The starting design was a 94-residue minibinder directed at a DUF6455 domain-containing protein from Rhodobacterales.

Target sequence: MTTSLFETTIGAFEERMALRRKMLNVTGVTLPKRRIPKDVEDKIRDTIINCYECKSGETCASWLATAEDGVPPPAFCPNRDTILRLKADGYTQEPGA

Starting design: SPNMEFIERGARIAARRNGVSKRDLDRFIANIRANAAVWEKYAPKIMALSPKDLEEFMMLMLRIHKVYVDNGLPEPSPAESEIFLRALMAAIDQ

Predicted structure:
């Protein structure tokens, strides 16, 4: 039975990106997808790398399973400060809300 | 560079075999070229992969790049490319 040489590495990446999306959504961050200011772009890039390198994936998944919309980001999350800063800067509402 | 020609050819073969759109492939190739110094650093390990492993590697890099595109971002920076390349090449050593 042949096992993929890279499957564990990239499966973890995609799993972490799914957790990233859920964390941003639950904590109330809405990110622009066009005409992104440079400082916001840098923060978005940081969230991708921080989740990829995060050692708390199981804790994150468990926390997200029961989190209600609008909760503050948890202490274990490497993106906690970034999320709080984005919310303070007004990246907190869905269009039309 | 012969190393970069090999890498780009491998990317095109993987993309063709896996139904990657021309747009996504062209964007990936452009990013590889923009980050050539980083890719050159890992070229010996990349070029040593079997055809099966090379195809899988290129498809995984394409999937990483798609995350950036889906967020409205340019594809990975040189520093980010280093992180992903190092992680994938470290898996070879397992």
């Amino acid at each position: 039975m042949t096992t993929s040489l890279f499957e564990t590495t990239i499966g973890a990446f995609e799993e972490r990106m799914a957790l990233r999306r859920k964390m941003l959504n639950v904590t109330g961050v809405t990110l622009p997808k066009r005409r992104i200011p440079k400082d916001v772009e840098d923060k978005i890039r940081d969230t991708i790398i921080n989740c990829y390198e995060c050692k708390s994936g199981e804790t994150c998944a468990s926390w997200l399973a029961t989190a209600e919309d609008g909760v503050p980001p948890p202490a274990f999350c490497p993106n906690r400060d970034t999320i709080l800063r984005l919310k303070a800067d007004g990246y907190t509402q869905e269009p039309g809300a | 560079s012969p190393n970069m020609e090999f890498i780009e050819r491998g990317a095109r073969i993987a993309a063709r075999r896996n139904g990657v759109s021309k747009r996504d492939l062209d964007r990936f190739i452009a990013n590889i070229r923009a980050n050539a110094a980083v890719w050159e650093k890992y070229a010996p390990k990349i070029m040593a992969l079997s055809p099966k492993d090379l195809e899988e590697f290129m498809m995984l890099m394409l999937r990483i790049h798609k995350v950036y595109v889906d967020n409205g971002l340019p594809e990975p920076s040189p520093a980010e490319s280093e992180i992903f390349l190092r992680a994938l090449m470290a898996a070879i050593d397992q």

All structures and outcomes below came from computed predictions of the interface, and none was checked by experiment.

The binder met the target mainly through its third and fourth helices. Target Phe6 lay among binder side chains including Leu49, Phe57, Leu60, Leu88 and Ala91, while target Phe13 touched binder Ile64, Val67 and Phe84. On another target helix, Ile48 met binder Tyr68, and Ile49 and Tyr52 met binder Ile83 and Phe84. Salt bridges joined binder Arg63 to target Glu14 and binder Glu80 to target Arg45.

Each mutant was made from, and compared with, the best design so far, called the reference. Residues belong to the binder unless assigned to the target.

## Tyr68 to Arg and Glu80 to His

The mutant combining Tyr68 to Arg with Glu80 to His scored far below the starting design. It could not be placed reliably on the target, so its contacts were unknown. Removing an aromatic ring from target Ile48 and a negative charge from target Arg45 could each have contributed.

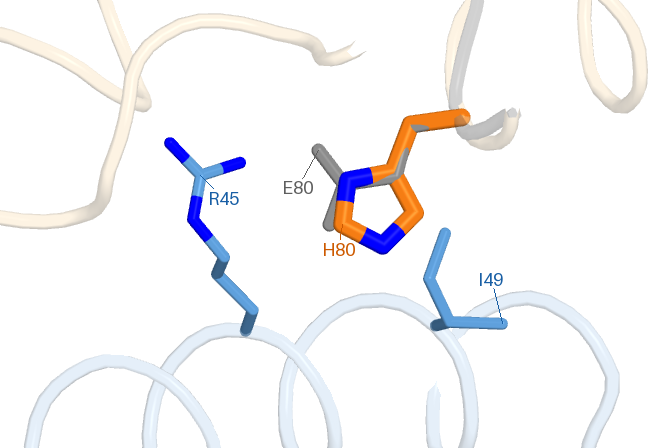
Glu80 to His, laid onto the reference pose, with the old side chain in gray, the new one in orange and target Arg45 and Ile49 in blue. Throughout, dashed lines are the polar contacts of just the one model drawn; a bond that most other predictions lack is treated as absent in the text.

## Phe57 to Trp

Phe57 to Trp scored about level with the reference and was not kept. Either ring rested against target Phe6 from helix 3, suggesting that the site had room for a larger aromatic group but gained nothing from it.

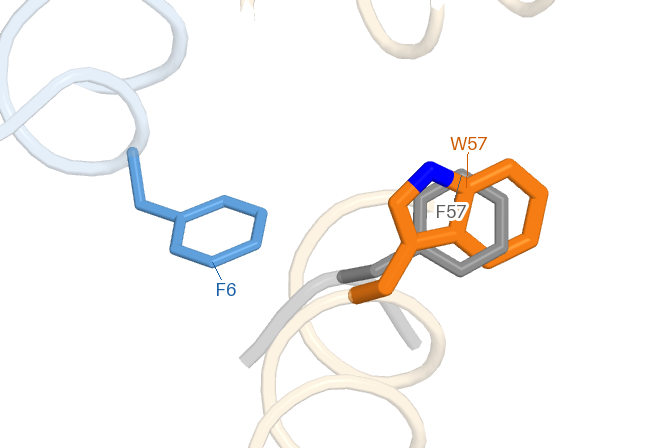
Phe57 to Trp beside target Phe6.

## Ile83 to Leu

The calculation was essentially indifferent to Ile83 to Leu, and the reference stood. Both isomers packed from helix 4 against target Ile49 and Tyr52, so the position of the side-chain branch appeared to matter little.

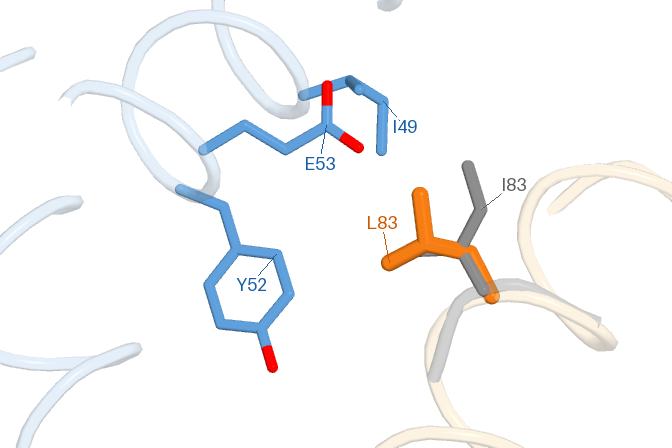
Ile83 to Leu with target Ile49, Tyr52 and Glu53.

## Glu56 to Leu and Ile64 to Tyr

Together, Glu56 to Leu and Ile64 to Tyr, both in helix 3, were strongly disfavored by the calculation. Leu56 touched target Thr3 and Phe6 but could not make the glutamate's hydrogen bond to target Ser4. Tyr64 kept the isoleucine's contact with target Phe13 and lost that with target Ile10. A bulky ring with a polar tip may have suited this hydrophobic patch poorly, although neither mutation was examined alone.

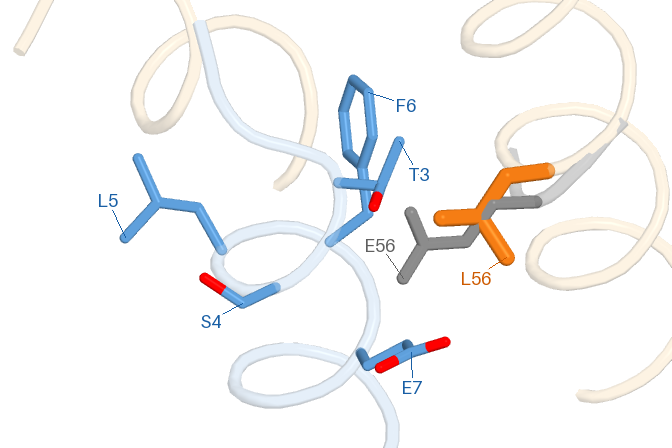
Glu56 to Leu beside the target segment from Thr3 to Glu7.

## Phe84 to Ile

Phe84 to Ile was expected to hurt binding. The phenyl ring had reached from helix 4 to target Phe13, Ile49 and Tyr52, whereas isoleucine lost the first and only grazed the others. The shorter side chain probably could not fill the space between the target's helices.

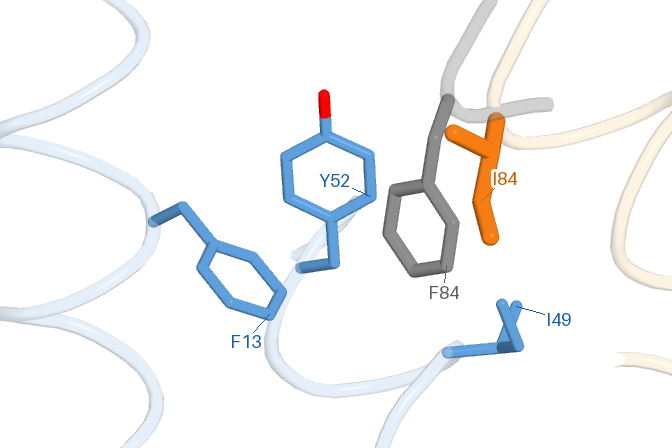
Phe84 to Ile among target Phe13, Ile49 and Tyr52.

## Asp53 to Ile and Phe84 to Ile

Pairing Asp53 to Ile with Phe84 to Ile gave a mutant that scored far below the reference. In helix 3, Ile53 retained the aspartate's contact with target Leu5 and added target Phe6, which Leu49 no longer touched. Ile84 merely brushed target Tyr52. The drop exceeded that for Phe84 to Ile alone, suggesting that isoleucine at position 53 was a further liability in this setting.

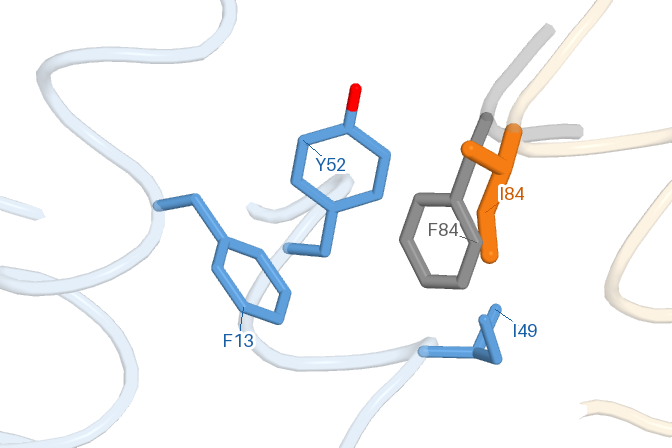
Phe84 to Ile in the double mutant, with target Phe13, Ile49 and Tyr52.

## Ala91 to Ser

Ala91 to Ser was expected neither to help nor to hurt, and was set aside. Serine preserved the contact from helix 4 to target Phe6 and added a hydrogen bond to target Thr9. That bond may only have repaid the cost of taking the hydroxyl groups away from water.

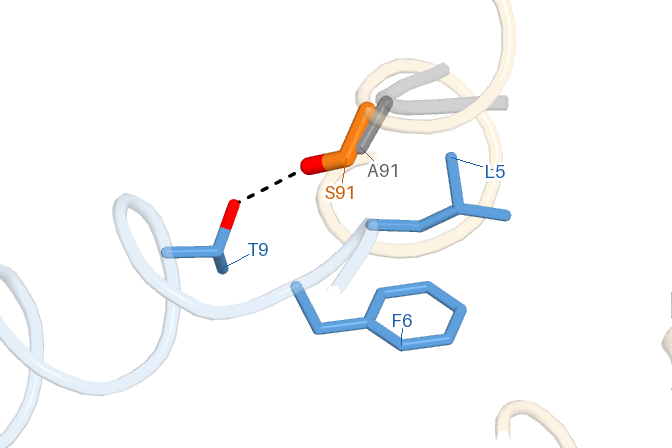
Ala91 to Ser near target Leu5, Phe6 and Thr9.

## Glu80 to Ala

The calculation strongly disfavored Glu80 to Ala. From helix 4, alanine still touched target Ile49, but both the salt bridge and the packing with target Arg45 disappeared. Farther away, Glu56 lost its hydrogen bond to target Ser4, formed one to target Thr3 and lay near the like charge of target Glu7. The missing charge pair was the most direct explanation, and would also fit the earlier mutant carrying His80.

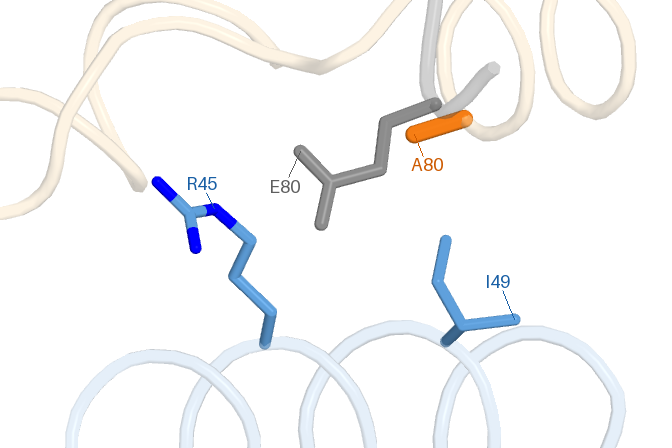
Glu80 to Ala opposite target Arg45 and Ile49.

## Val67 to Ile and Ile92 to Trp

Val67 to Ile with Ile92 to Trp was expected to hurt binding greatly. Both larger side chains kept their partners: target Phe13 and Met17 for position 67 in helix 3, and target Phe6 for position 92 in helix 4. Elsewhere, Asp53, Asn71 and Ala91 lost packing contacts, while Arg63 reached target Ile10. Crowding was possible, but the contacts did not explain the size of the drop or show which mutation caused it.

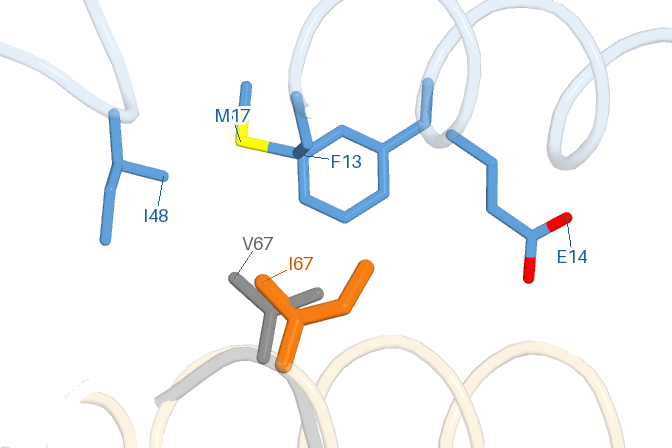
Val67 to Ile with target Phe13, Glu14, Met17 and Ile48.

## Ala91 to Leu

Ala91 to Leu scored above the starting design and became the new reference. Where alanine had touched target Phe6, leucine extended to target Leu5 and Thr9. Other packing rearranged, with Leu60 trading target Phe6 for Thr9, Val67 gaining target Ile48 and Ile64 losing target Ile10. Since serine had made little difference here, the benefit plausibly came from added nonpolar surface near the end of helix 4.

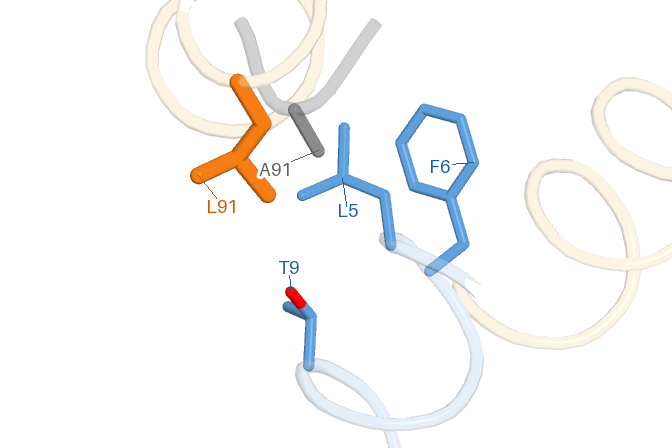
Ala91 to Leu near target Leu5, Phe6 and Thr9.

## Phe57 to Lys

On the Leu91 background, Phe57 to Lys was disfavored by the calculation. Lysine found no lasting partner to replace the ring's contact with target Phe6. The binder shifted, separating Leu49 from target Phe6 and breaking the hydrogen bond from Glu56 to target Ser4. Taken with the tolerance for tryptophan, this suggested a need for a hydrophobic, perhaps aromatic, side chain.

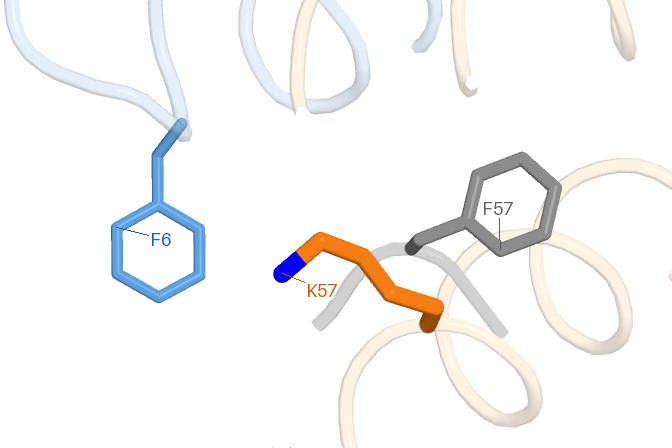
Phe57 to Lys beside target Phe6.

## Glu56 to Gly and Leu60 to His

Glu56 to Gly with Leu60 to His was expected to help, and both joined Leu91 in the reference. Glycine hardly touched the target, giving up the hydrogen bond to target Ser4 but also removing a negative charge near target Glu7. His60 kept the leucine's packing against target Thr9 and Ile10, hydrogen-bonded to that threonine and reached target Phe13. Asp53 also formed hydrogen bonds to target Ser4 and the backbone of target Leu5. Reduced repulsion or the new contacts could have been responsible, so neither mutation could be credited alone.

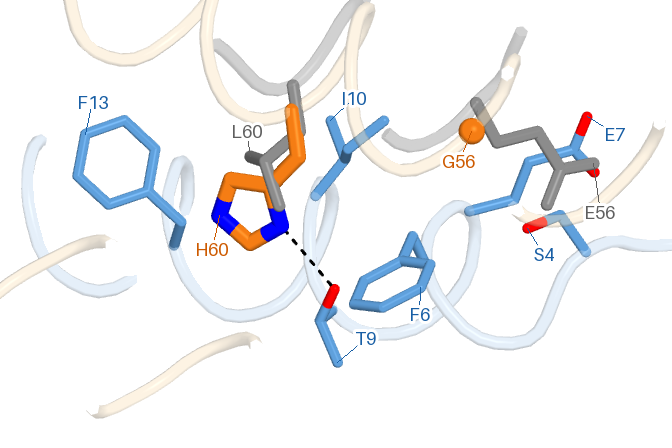
Leu60 to His and Glu56 to Gly with target Ser4, Phe6, Glu7, Thr9, Ile10 and Phe13.

## Val67 to Leu and Ser77 to Asn

Val67 to Leu with Ser77 to Asn scored on a par with the reference, and neither was retained. Leucine, like valine, lay against target Phe13, Met17 and Ile48, while loop position 77 remained only marginally in contact with target Arg45. The largely unchanged contacts were consistent with the outcome.

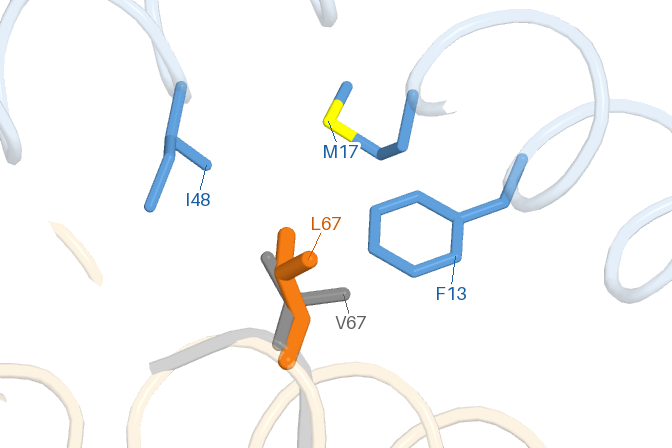
Val67 to Leu among target Phe13, Met17 and Ile48.

## His60 to Ser

The calculation favored His60 to Ser, which was carried forward with Gly56 and Leu91. Serine touched only target Ile10, and the hydrogen bonds made by His60 and Asp53 were lost. In exchange, Arg63 formed a salt bridge with target Glu7, Ile64 regained target Ile10 and Leu73 met target Arg45. A small residue may have let helix 3 settle more comfortably, so that gains at other positions outweighed its own losses.

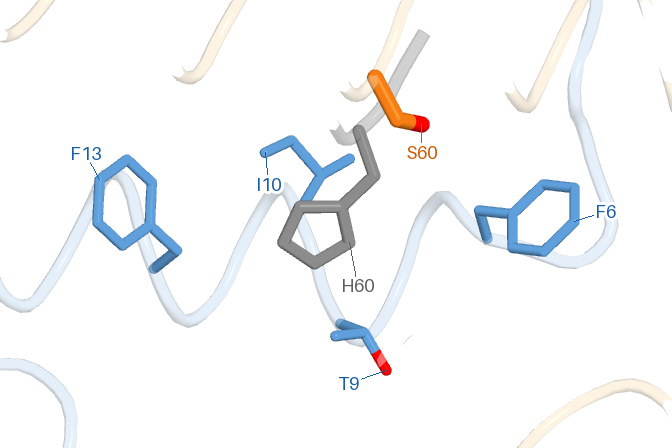
His60 to Ser facing target Phe6, Thr9, Ile10 and Phe13.

## Ser77 to Tyr

Ser77 to Tyr was neither favored nor disfavored, leaving the reference in place. Serine had only skimmed target Arg45, whereas tyrosine lay against it and hydrogen-bonded to target Lys38 and Asp42. The contacts did not explain the lack of benefit, although polar bonds from a loop often gain little in competition with water.

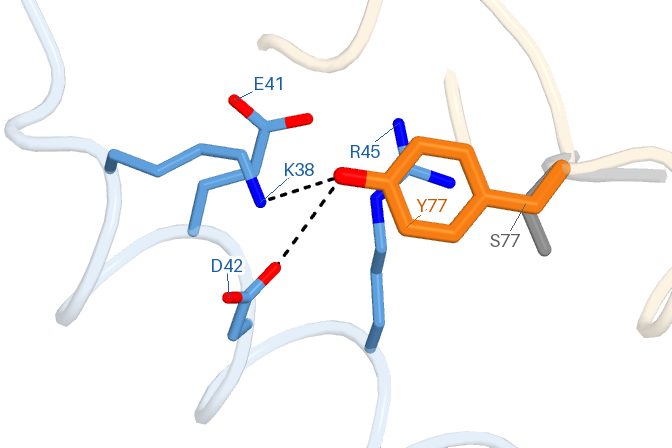
Ser77 to Tyr with target Lys38, Glu41, Asp42 and Arg45.

## Ile92 to Leu

Ile92 to Leu scored much like the reference and was not adopted. Both side chains made only glancing contact with target Leu5, so this conservative exchange at the end of helix 4 probably had little to alter.

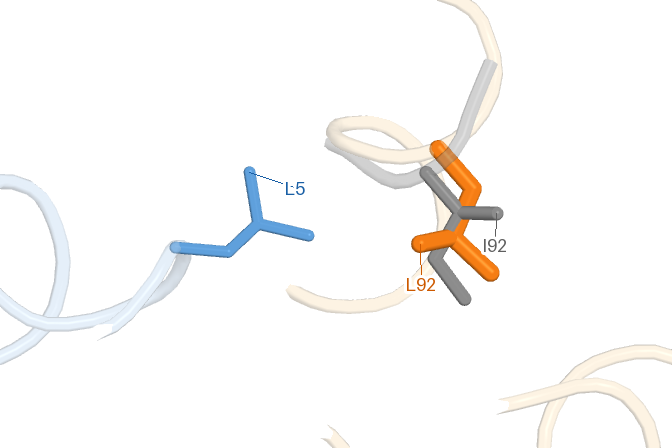
Ile92 to Leu near target Leu5.

## Asp53 to Trp and Ser60 to Phe

The combination of Asp53 to Trp and Ser60 to Phe scored far below the reference. Position 53 switched from target Leu5 to Phe6, and Phe60 touched target Thr9 as well as Ile10. Meanwhile Ile64, Leu88 and Met89 parted from target Ile10, Thr9 and Phe6, respectively. The large rings may have propped the surfaces apart, but their separate effects were unresolved.

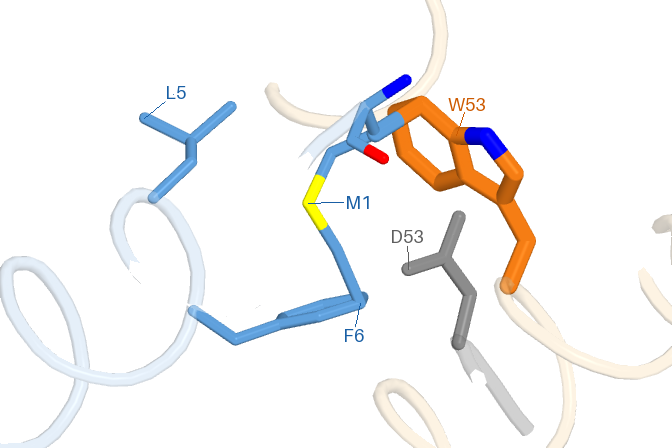
Asp53 to Trp with target Met1, Leu5 and Phe6.

## The final design and the target's preferences

The best design carried Glu56 to Gly, Leu60 to Ser and Ala91 to Leu. It scored far above the starting design, and its interface was predicted with confidence.

Final design: SPNMEFIERGARIAARRNGVSKRDLDRFIANIRANAAVWEKYAPKIMALSPKDLEGFMMSMLRIHKVYVDNGLPEPSPAESEIFLRALMALIDQ

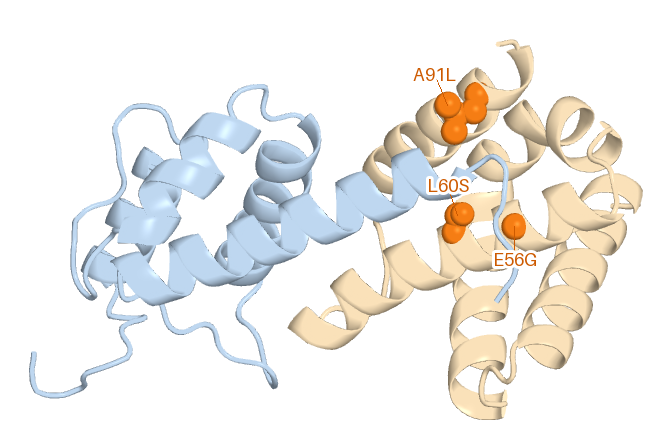
The final complex, with the target in pale blue, the binder in pale orange and side chains that differ from the start as orange spheres.

The predictions favored hydrophobic cover over the target's helices, supported by complementary charges. The clearest preferences were for an aromatic ring at position 84, spanning target Phe13, Ile49 and Tyr52; glutamate at 80, paired with target Arg45; and phenylalanine or tryptophan at 57, against target Phe6. Leucine was preferred to smaller residues at 91, where it finally rested on target Phe6 and Thr9. With glycine at 56, a small serine was favored at 60, and Arg63 then paired with target Glu7 and Glu14. Positions 67, 83 and 92 accepted leucine, and loop position 77 tolerated quite different polar side chains.

The calculation argued against removing the acid at 80, shortening the side chain at 84 or placing lysine at 57. On the less certain evidence of double mutants, it also discouraged arginine at 68, large hydrophobic residues at 53 and bulky aromatic residues at 60, 64 or 92.